Side-chain swaps in a minibinder against a ribonuclease P protein

The target was the ribonuclease P protein component from a Chloroflexota bacterium.

Target sequence: MLPKRHRLTRSQDFTRARRFGRSSGSTLIALYLLPVRSSDIRIGFSVSKKIGKATIRNRVKRRMREAVRCHLPKLKPGQDLVFIARPAAAQASYGDLAEAIAHLLRRRGALVERMERAPNA

Starting binder: DEELTLERFVVNGRRYLIFALAREVGDEIIFRYLVEDLETGEQVPFPSRRYPADMDDGPLSDALHDRAAIYKAQFIRRVTQ

Predicted structure:
């Protein structure tokens, strides 16, 4: 479960990130990343109704949330992140979802460098 | 106008932010770009860009961020000469 301060829940914020955010995608998941002026990190999840019934959509959403949760300590401040599950995500293993999320985060430069040392840039 | 934060960056130890003010006028969306010195609040404007308001989100977003990268590079050159 993501901390409340990290939850992006308003529809206007989802729309804003989708329209103006940088995107990256795989066959399973699309990521939209929009920088924000504050230091907040907010994360939203959306699952297409085309994926299936509510139980399937809720399962996919929970798996994506869990996969993103392990990256929280390394996320750069000041960004809105929106993950959108594509229809293929319904059939994907948790490992495939987690790998896709890690790849998309790296490709968008959403993660800070290693936590144990912060060399001056 | 809607403010769109685009990128924070550092030049010679000083922090900057490039952002855009987005406005829809008729069937166009207009981005007005600025670089703000985060220590002083001074802002340097860059030329606006216009796009069809019904442009697909992917290409529109790419255009927004690609132009910001160009203006960021121009600003860096200006302040490091």
């Amino acid at each position: 479960m993501l901390p409340k301060r990290h939850r992006l829940t308003r529809s206007q914020d989802f729309t804003r990130a989708r329209r103006f955010g940088r995107s990256s995608g795989s066959t399973l998941i699309a990521l939209y990343l929009l920088p924000v002026r504050s230091s907040d990190i907010r994360i939203g999840f959306s699952v297409s109704k085309k994926i299936g019934k509510a139980t399937i959509r809720n399962r996919v959403k929970r798996r994506m949330r869990e996969a993103v949760r392990c990256h929280l300590p390394k996320l750069k401040p000041g960004q809105d992140l929106v993950f959108i599950a594509r229809p293929a995500a319904a059939q994907a293993s948790y490992g495939d979802l987690a790998e896709a999320i890690a790849h998309l985060l790296r490709r968008r430069g959403a993660l800070v460098e290693r936590m144990e040392r912060a060399p001056n840039a | 106008d809607e403010e769109l934060t685009l990128e924070r960056f550092v030049v010679n130890g000083r922090r900057y932010l490039i952002f855009a003010l987005a406005r829809e006028v008729g069937d166009e969306i207009i981005f007005r770009y600025l670089v703000e010195d985060l220590e002083t609040g001074e802002q340097v404007p860059f030329p606006s860009r216009r796009y069809p308001a019904d442009m697909d989100d992917g290409p529109l977003s790419d255009a927004l961020h690609d132009r910001a990268a160009i203006y960021k590079a121009q600003f860096i050159r200006r302040v490091t000469q």

All structures and binding effects described here were computed, not measured.

1. Glu3Lys+Leu60Ala changed two contacts of the starting binder. Its Glu3, on the first strand, had salt-bridged target Arg37, and its helical Leu60 had rested against target Arg19. The variant was predicted to be far less able to bind and was dropped. No reliable complex emerged, though a lysine facing an arginine may have been repelled.

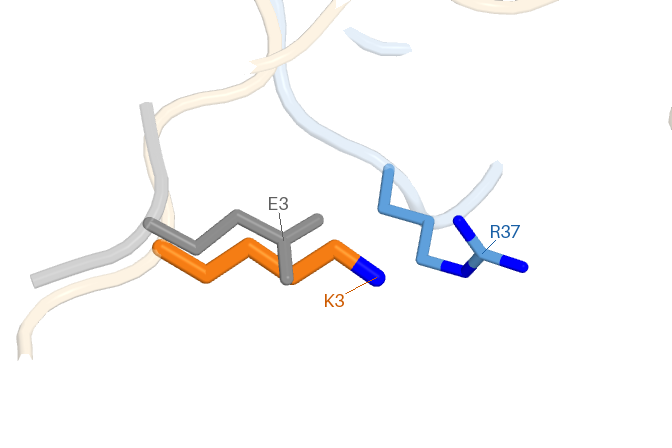
Glu3Lys near target Arg37, with the old side chain gray, the new one orange and the target blue. Dashes in these pictures mark polar contacts in a single prediction; only those that persist from model to model count as bonds in the text.

2. Glu3Leu+Thr5Gln+Glu24Trp replaced the acids paired with target Arg37 and Arg19, plus a threonine that lay against target Pro35 and Val36 and hydrogen-bonded to the Arg37 backbone. Under these swaps, modelled binding was far worse, so the starting design stayed. The binder found no convincing placement, plausibly for want of those polar anchors.

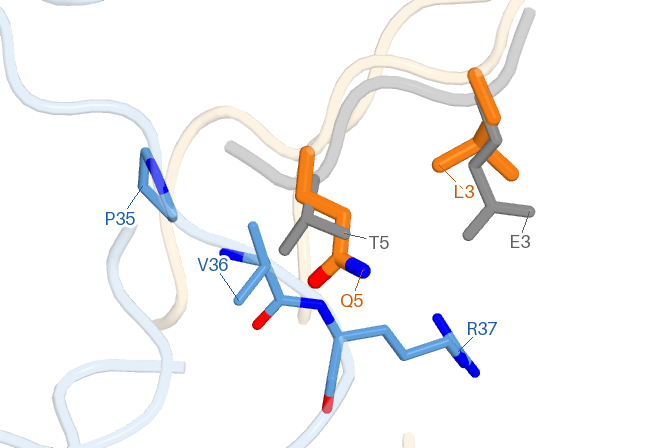
Thr5Gln and Glu3Leu with target Pro35, Val36 and Arg37.

3. Asp57Asn+Ser61Ala altered the binder's helix, where Asp57 had leaned on target Arg19 and Ser61 had hydrogen-bonded to the backbone of target Phe20 and Gly21. The pair was computed to be highly favorable for binding and gave the best design so far. Asn57 still met Arg19, though binder Leu60 no longer did, and Ala61 lay against Phe20 without the hydrogen bonds. A small nonpolar group may suit that spot, but neither swap was tested alone.

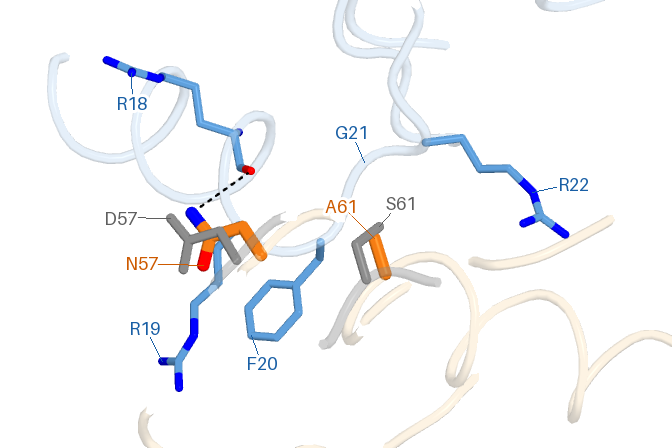
Ser61Ala and Asp57Asn with target Arg18 through Arg22.

4. Leu6Ser+Glu7Asp+Ala53Leu involved the binder's periphery: Leu6 had grazed target Pro35, Glu7 had no lasting partner, and the backbone of loop residue Ala53 had hydrogen-bonded to target Arg19. With these swaps, the binder was expected to bind far better, and it became the best design so far. Ser6 and Asp7 added no contacts, Leu53 only brushed Arg19, and some packing against target Arg16 and Arg37 disappeared. The contacts did not explain the gain.

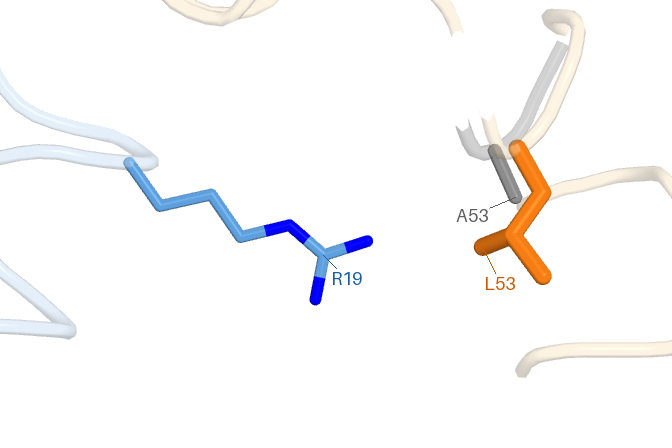
Ala53Leu beside target Arg19.

5. Leu17Phe+Phe31Leu changed two sheet residues that had touched target Arg37 and Phe20, respectively. The variant was predicted to be much less able to bind and was set aside. Binder Phe17 still met Arg37, but Leu31 lost hold of Phe20, suggesting that the missing aromatic contact was costly.

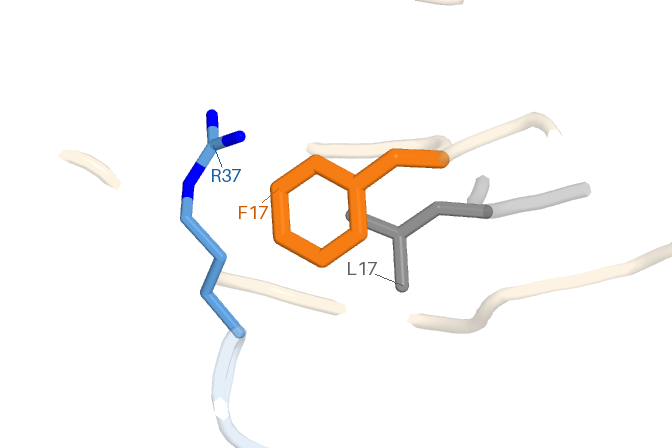
Leu17Phe beside target Arg37.

6. Leu38Thr+Leu53Ala replaced two loop leucines that had only skimmed target Arg37 and Arg19. Under this pair, computed binding was essentially unaffected, and the best design so far kept both leucines. Binder Thr38 made no steady contact, while Ala53 regained its backbone hydrogen bond to Arg19. This hinted that Leu53 had not driven the gain in trial 4.

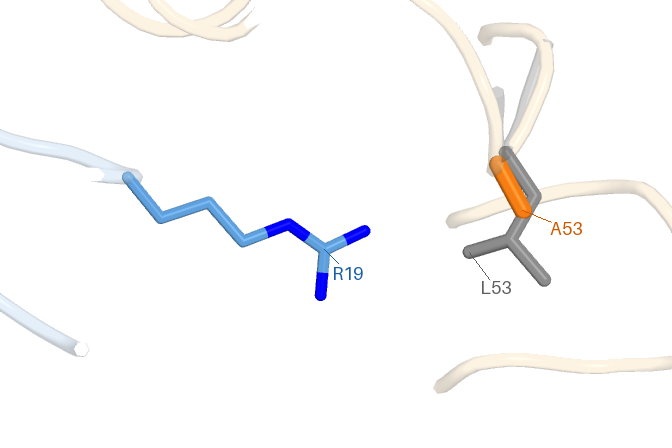
Leu53Ala beside target Arg19.

7. Thr5Pro+Glu36Arg+Asp54Ser changed the threonine bonded to the target's Arg37 backbone, a third-strand acid paired with that arginine, and a loop residue without a partner. The combination was modelled as unfavorable for binding and was not kept. Binder Pro5 lay along target Pro35 through Arg37 but could not donate a hydrogen bond, and binder Leu17 lost Arg37. The new Arg36 sat close to that target arginine and probably repelled it.

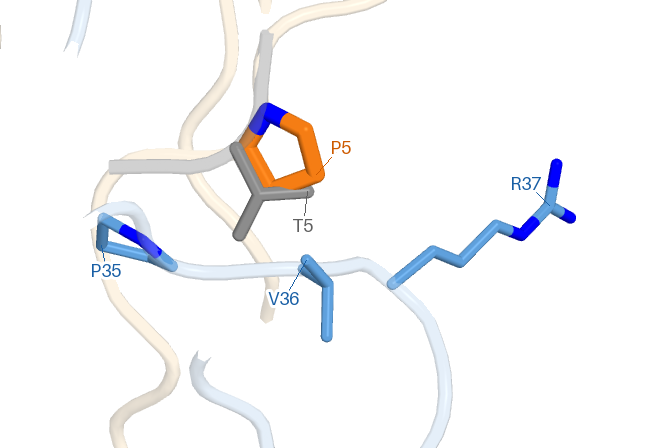
Thr5Pro with target Pro35, Val36 and Arg37.

8. Leu4Trp+Leu17Tyr enlarged two strand leucines, the first nestled against target Arg16 and Phe20, the second against target Arg37. With both swaps, the binder was expected to bind far worse, and the leucines stayed. No dependable binding arrangement was found; the larger rings may have crowded the interface.

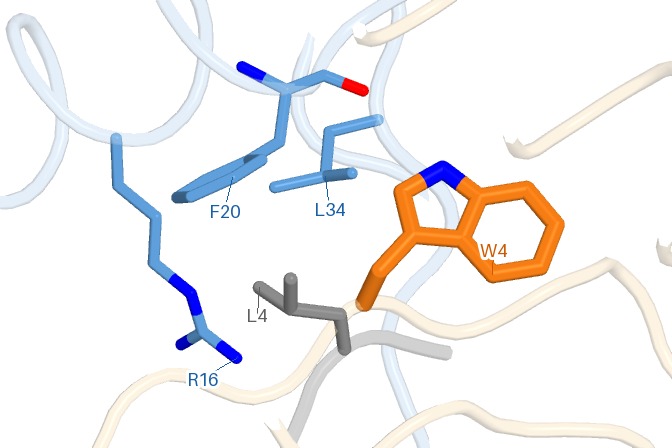
Leu4Trp, overlaid on the earlier design's pose, with target Arg16, Phe20 and Leu34.

9. Leu38His+Ala61Ser changed the loop leucine grazing target Arg37 and the alanine seated against target Phe20 and Gly21. The variant was predicted to be far less able to bind and was discarded. Binder His38 had no stable partner, while Ser61 recovered its hydrogen bonds to the target backbone. Those bonds perhaps failed to repay the cost of stripping water from the hydroxyl, although the histidine could also have contributed.

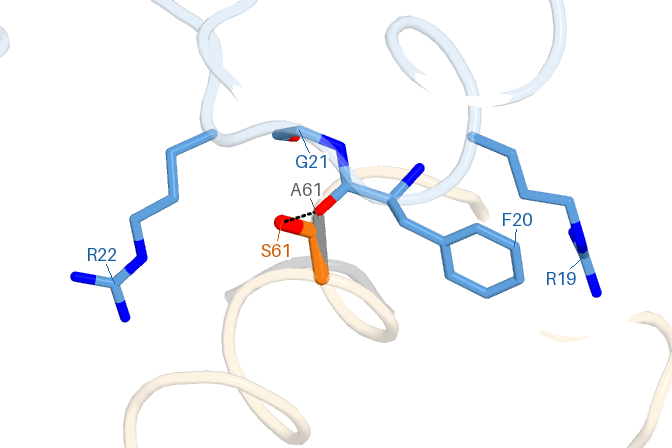
Ala61Ser with target Arg19 through Arg22.

10. Arg8Glu+Asp56Glu+Asn57Asp made the binder more acidic. Its Arg8 had hydrogen-bonded to the backbone of target Arg37 and Ser38, its Asp56 had been free, and its Asn57 had touched target Arg19. Under these swaps, modelled binding was far worse, and none was retained. Asp57 gained a salt bridge to Arg19, but Glu8 disengaged and binder Thr5 shifted toward target Leu34. Glutamate cannot donate hydrogen bonds as arginine does, which probably loosened the hold on the target loop.

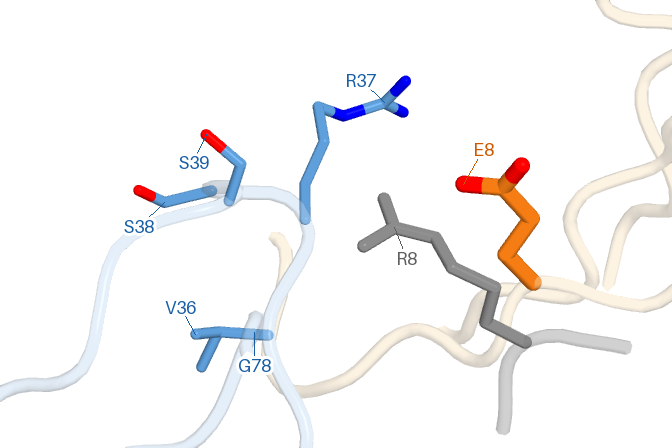
Arg8Glu with target Val36 through Ser39 and Gly78.

11. Thr5Pro+Ala61Ser revisited the threonine on the target's Pro35 to Arg37 stretch and the alanine against target Phe20 and Gly21. The pair was computed to be unfavorable for binding and was dropped. Binder Pro5 again packed without a hydrogen bond, while Ser61 touched Phe20 and bonded to the Gly21 backbone. Either the lost threonine bond or the added polarity could have been responsible.

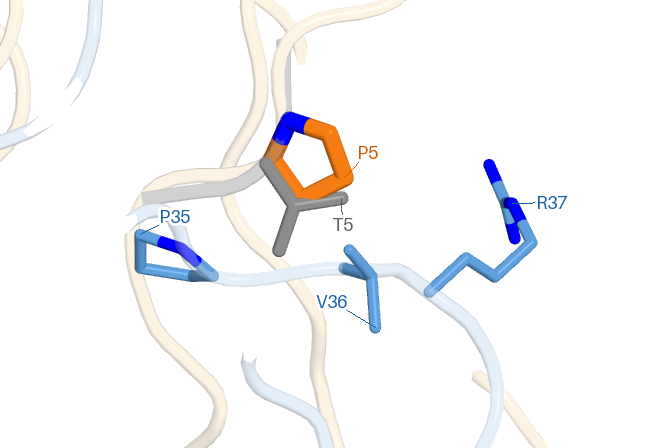
Thr5Pro alongside target Pro35, Val36 and Arg37.

12. Phe19Glu+Ile29Ala+Asp66Gln spanned the binder's sheet and helix. Its Phe19 had brushed target Arg37, its Ile29 had pressed on target Phe20, and its Asp66 had salt-bridged target Arg22. With these swaps, the binder was expected to bind far worse, and it went no further. No trustworthy complex was obtained. Removing two hydrophobic sheet residues may have weakened the fold as well as the interface.

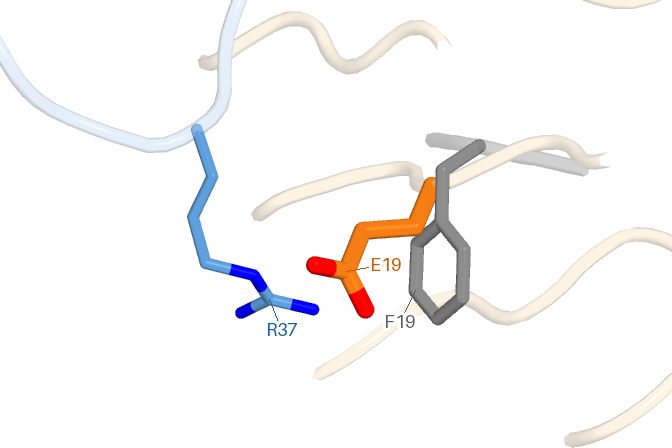
Phe19Glu, overlaid on the earlier design's pose, with target Arg37.

13. Glu3Trp+Ser6Tyr put aromatics in place of the acid paired with target Arg37 and the serine skimming target Pro35. The variant was predicted to be much less able to bind and was rejected. Binder Trp3 lay against Arg37, binder Leu17 lost that contact, and Tyr6 added little. Packing apparently did not replace the salt bridge, consistent with the earlier trials that removed Glu3.

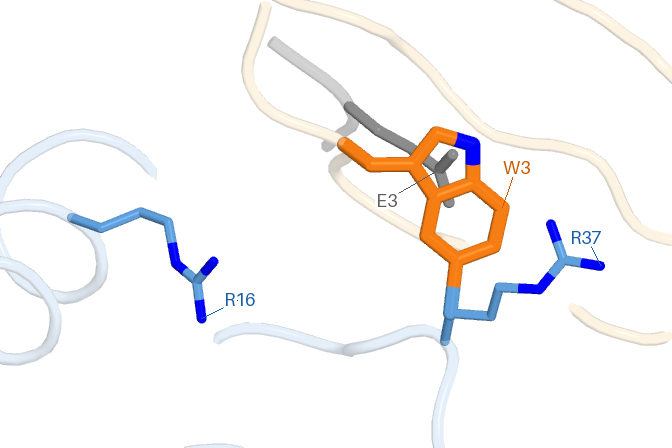
Glu3Trp with target Arg16 and Arg37.

14. Thr5Phe+Ser6Ala+Asp62Tyr replaced the threonine bonded to target Arg37, the serine near target Pro35, and a helix acid paired with target Arg22. Under these swaps, computed binding was far worse, and the best design so far stood. Binder Phe5 met target Leu34 and Pro35, and Ala6 made backbone hydrogen bonds with target Pro35 and Val36. However, binder Tyr62 found no partner and Asp66 also released Arg22, losses that may have outweighed the new bonds.

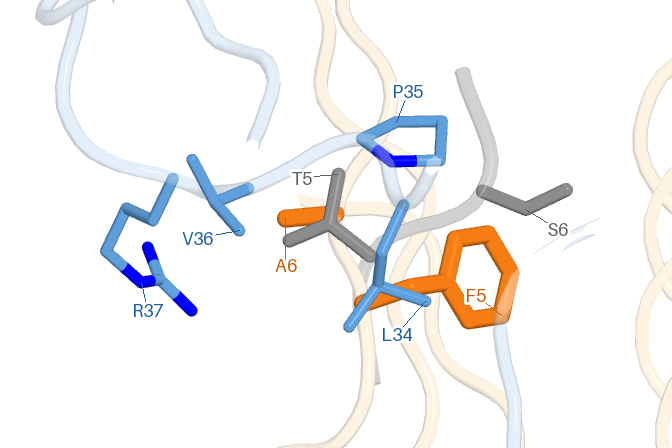
Thr5Phe and Ser6Ala with target Leu34 through Arg37.

15. Ser6Val+Leu53Phe+Leu64Phe enlarged two residues lightly touching target Pro35 and Arg19, plus a helix leucine set against target Phe20. The combination was modelled as strongly unfavorable for binding and was abandoned. Binder Val6 stayed marginal, and Phe64 scarcely reached Phe20. Target Arg19 gained hydrogen bonds to the binder's Phe53 backbone and Asn57 but lost its salt bridge to Glu24. That loss and a poorer fit around Phe20 were both plausible causes.

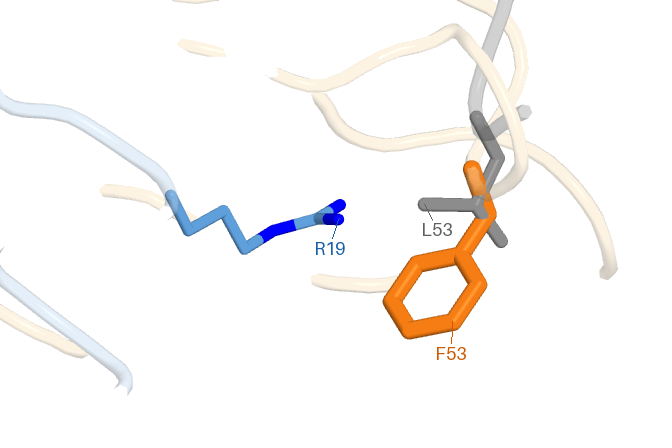
Leu53Phe beside target Arg19.

16. Ser6Asp+Arg8Gln changed the serine grazing target Pro35 and the arginine holding the backbone of target Arg37 and Ser38. With this pair, the binder was expected to bind worse, so neither swap was adopted. Binder Asp6 remained peripheral, and Gln8 bonded to Arg37 but not Ser38, presumably lacking arginine's reach.

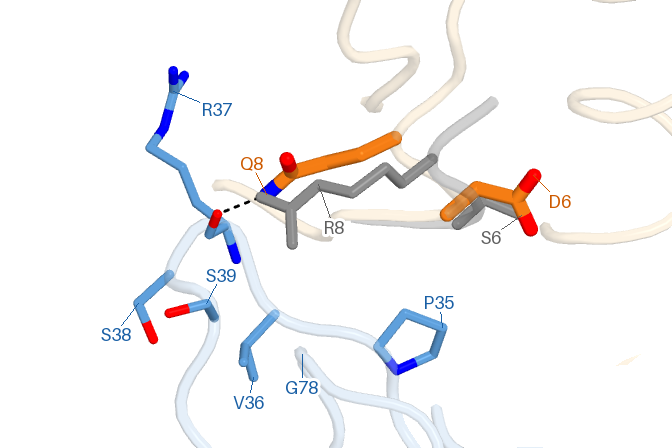
Arg8Gln and Ser6Asp with target Pro35 through Ser39 and Gly78.

17. Glu2Ala+Leu4Ile+Ala61Ile altered the acid paired with target Arg16, the leucine against target Arg16 and Phe20, and the alanine against target Phe20 and Gly21. The variant was predicted to be far less able to bind and was not kept. Both Arg16 contacts vanished. The new isoleucines touched Phe20, but binder Ile29 and Phe31 no longer did, and binder Thr5 lost its bond to target Arg37. The branched side chains may have wedged Phe20 out of its seat.

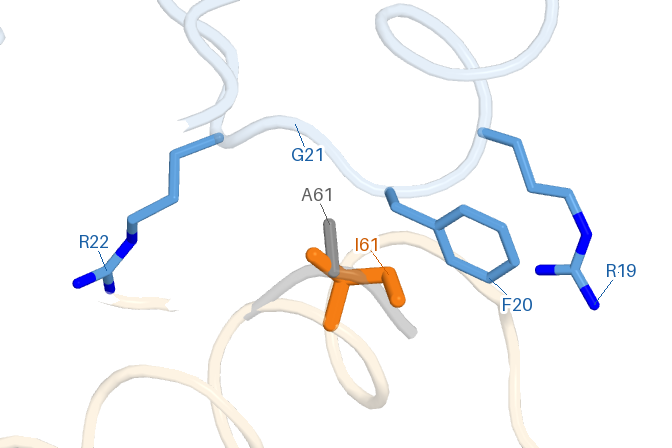
Ala61Ile with target Arg19 through Arg22.

The best design overall came from trial 4. It carried Leu6Ser+Glu7Asp+Ala53Leu+Asp57Asn+Ser61Ala, had a confidently modelled interface, and was predicted to bind far better than the starting binder.

Final binder: DEELTSDRFVVNGRRYLIFALAREVGDEIIFRYLVEDLETGEQVPFPSRRYPLDMDNGPLADALHDRAAIYKAQFIRRVTQ

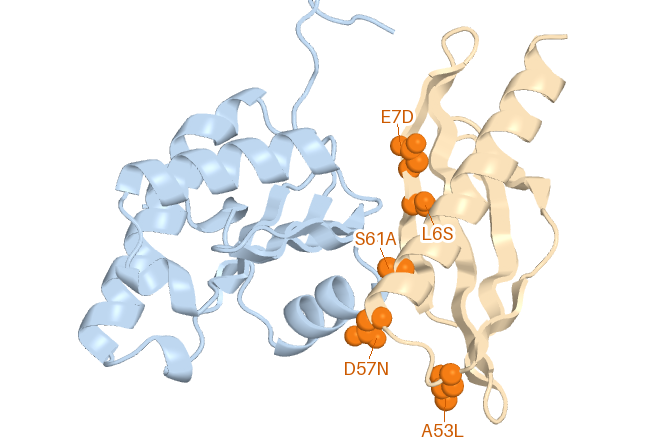
The final complex, with the target pale blue, the binder pale orange and the side chains that differ from the start as orange spheres.

The predictions favor a snug nonpolar seat for target Phe20, built from binder Leu4, Ile29, Phe31, Leu64 and a small Ala61, with His65 bonding to the target backbone. They favor acids facing the target's arginines: binder Glu2 for Arg16, Glu24 for Arg19, Asp62 and Asp66 for Arg22, and Glu3 and Glu36 for Arg37. Binder Leu17 and a neutral Asn57 add packing against target Arg37 and Arg19. Along the target's Pro35 to Ser38 stretch, they favor hydrogen-bond donors, supplied by binder Thr5 and Arg8.

Because the swaps always came in groups, each single-position preference is an inference. With that caution, the predictions argue against removing or reversing those acids, resizing the residues around target Phe20, putting serine at binder position 61, or giving up either donor, even in exchange for new contacts elsewhere.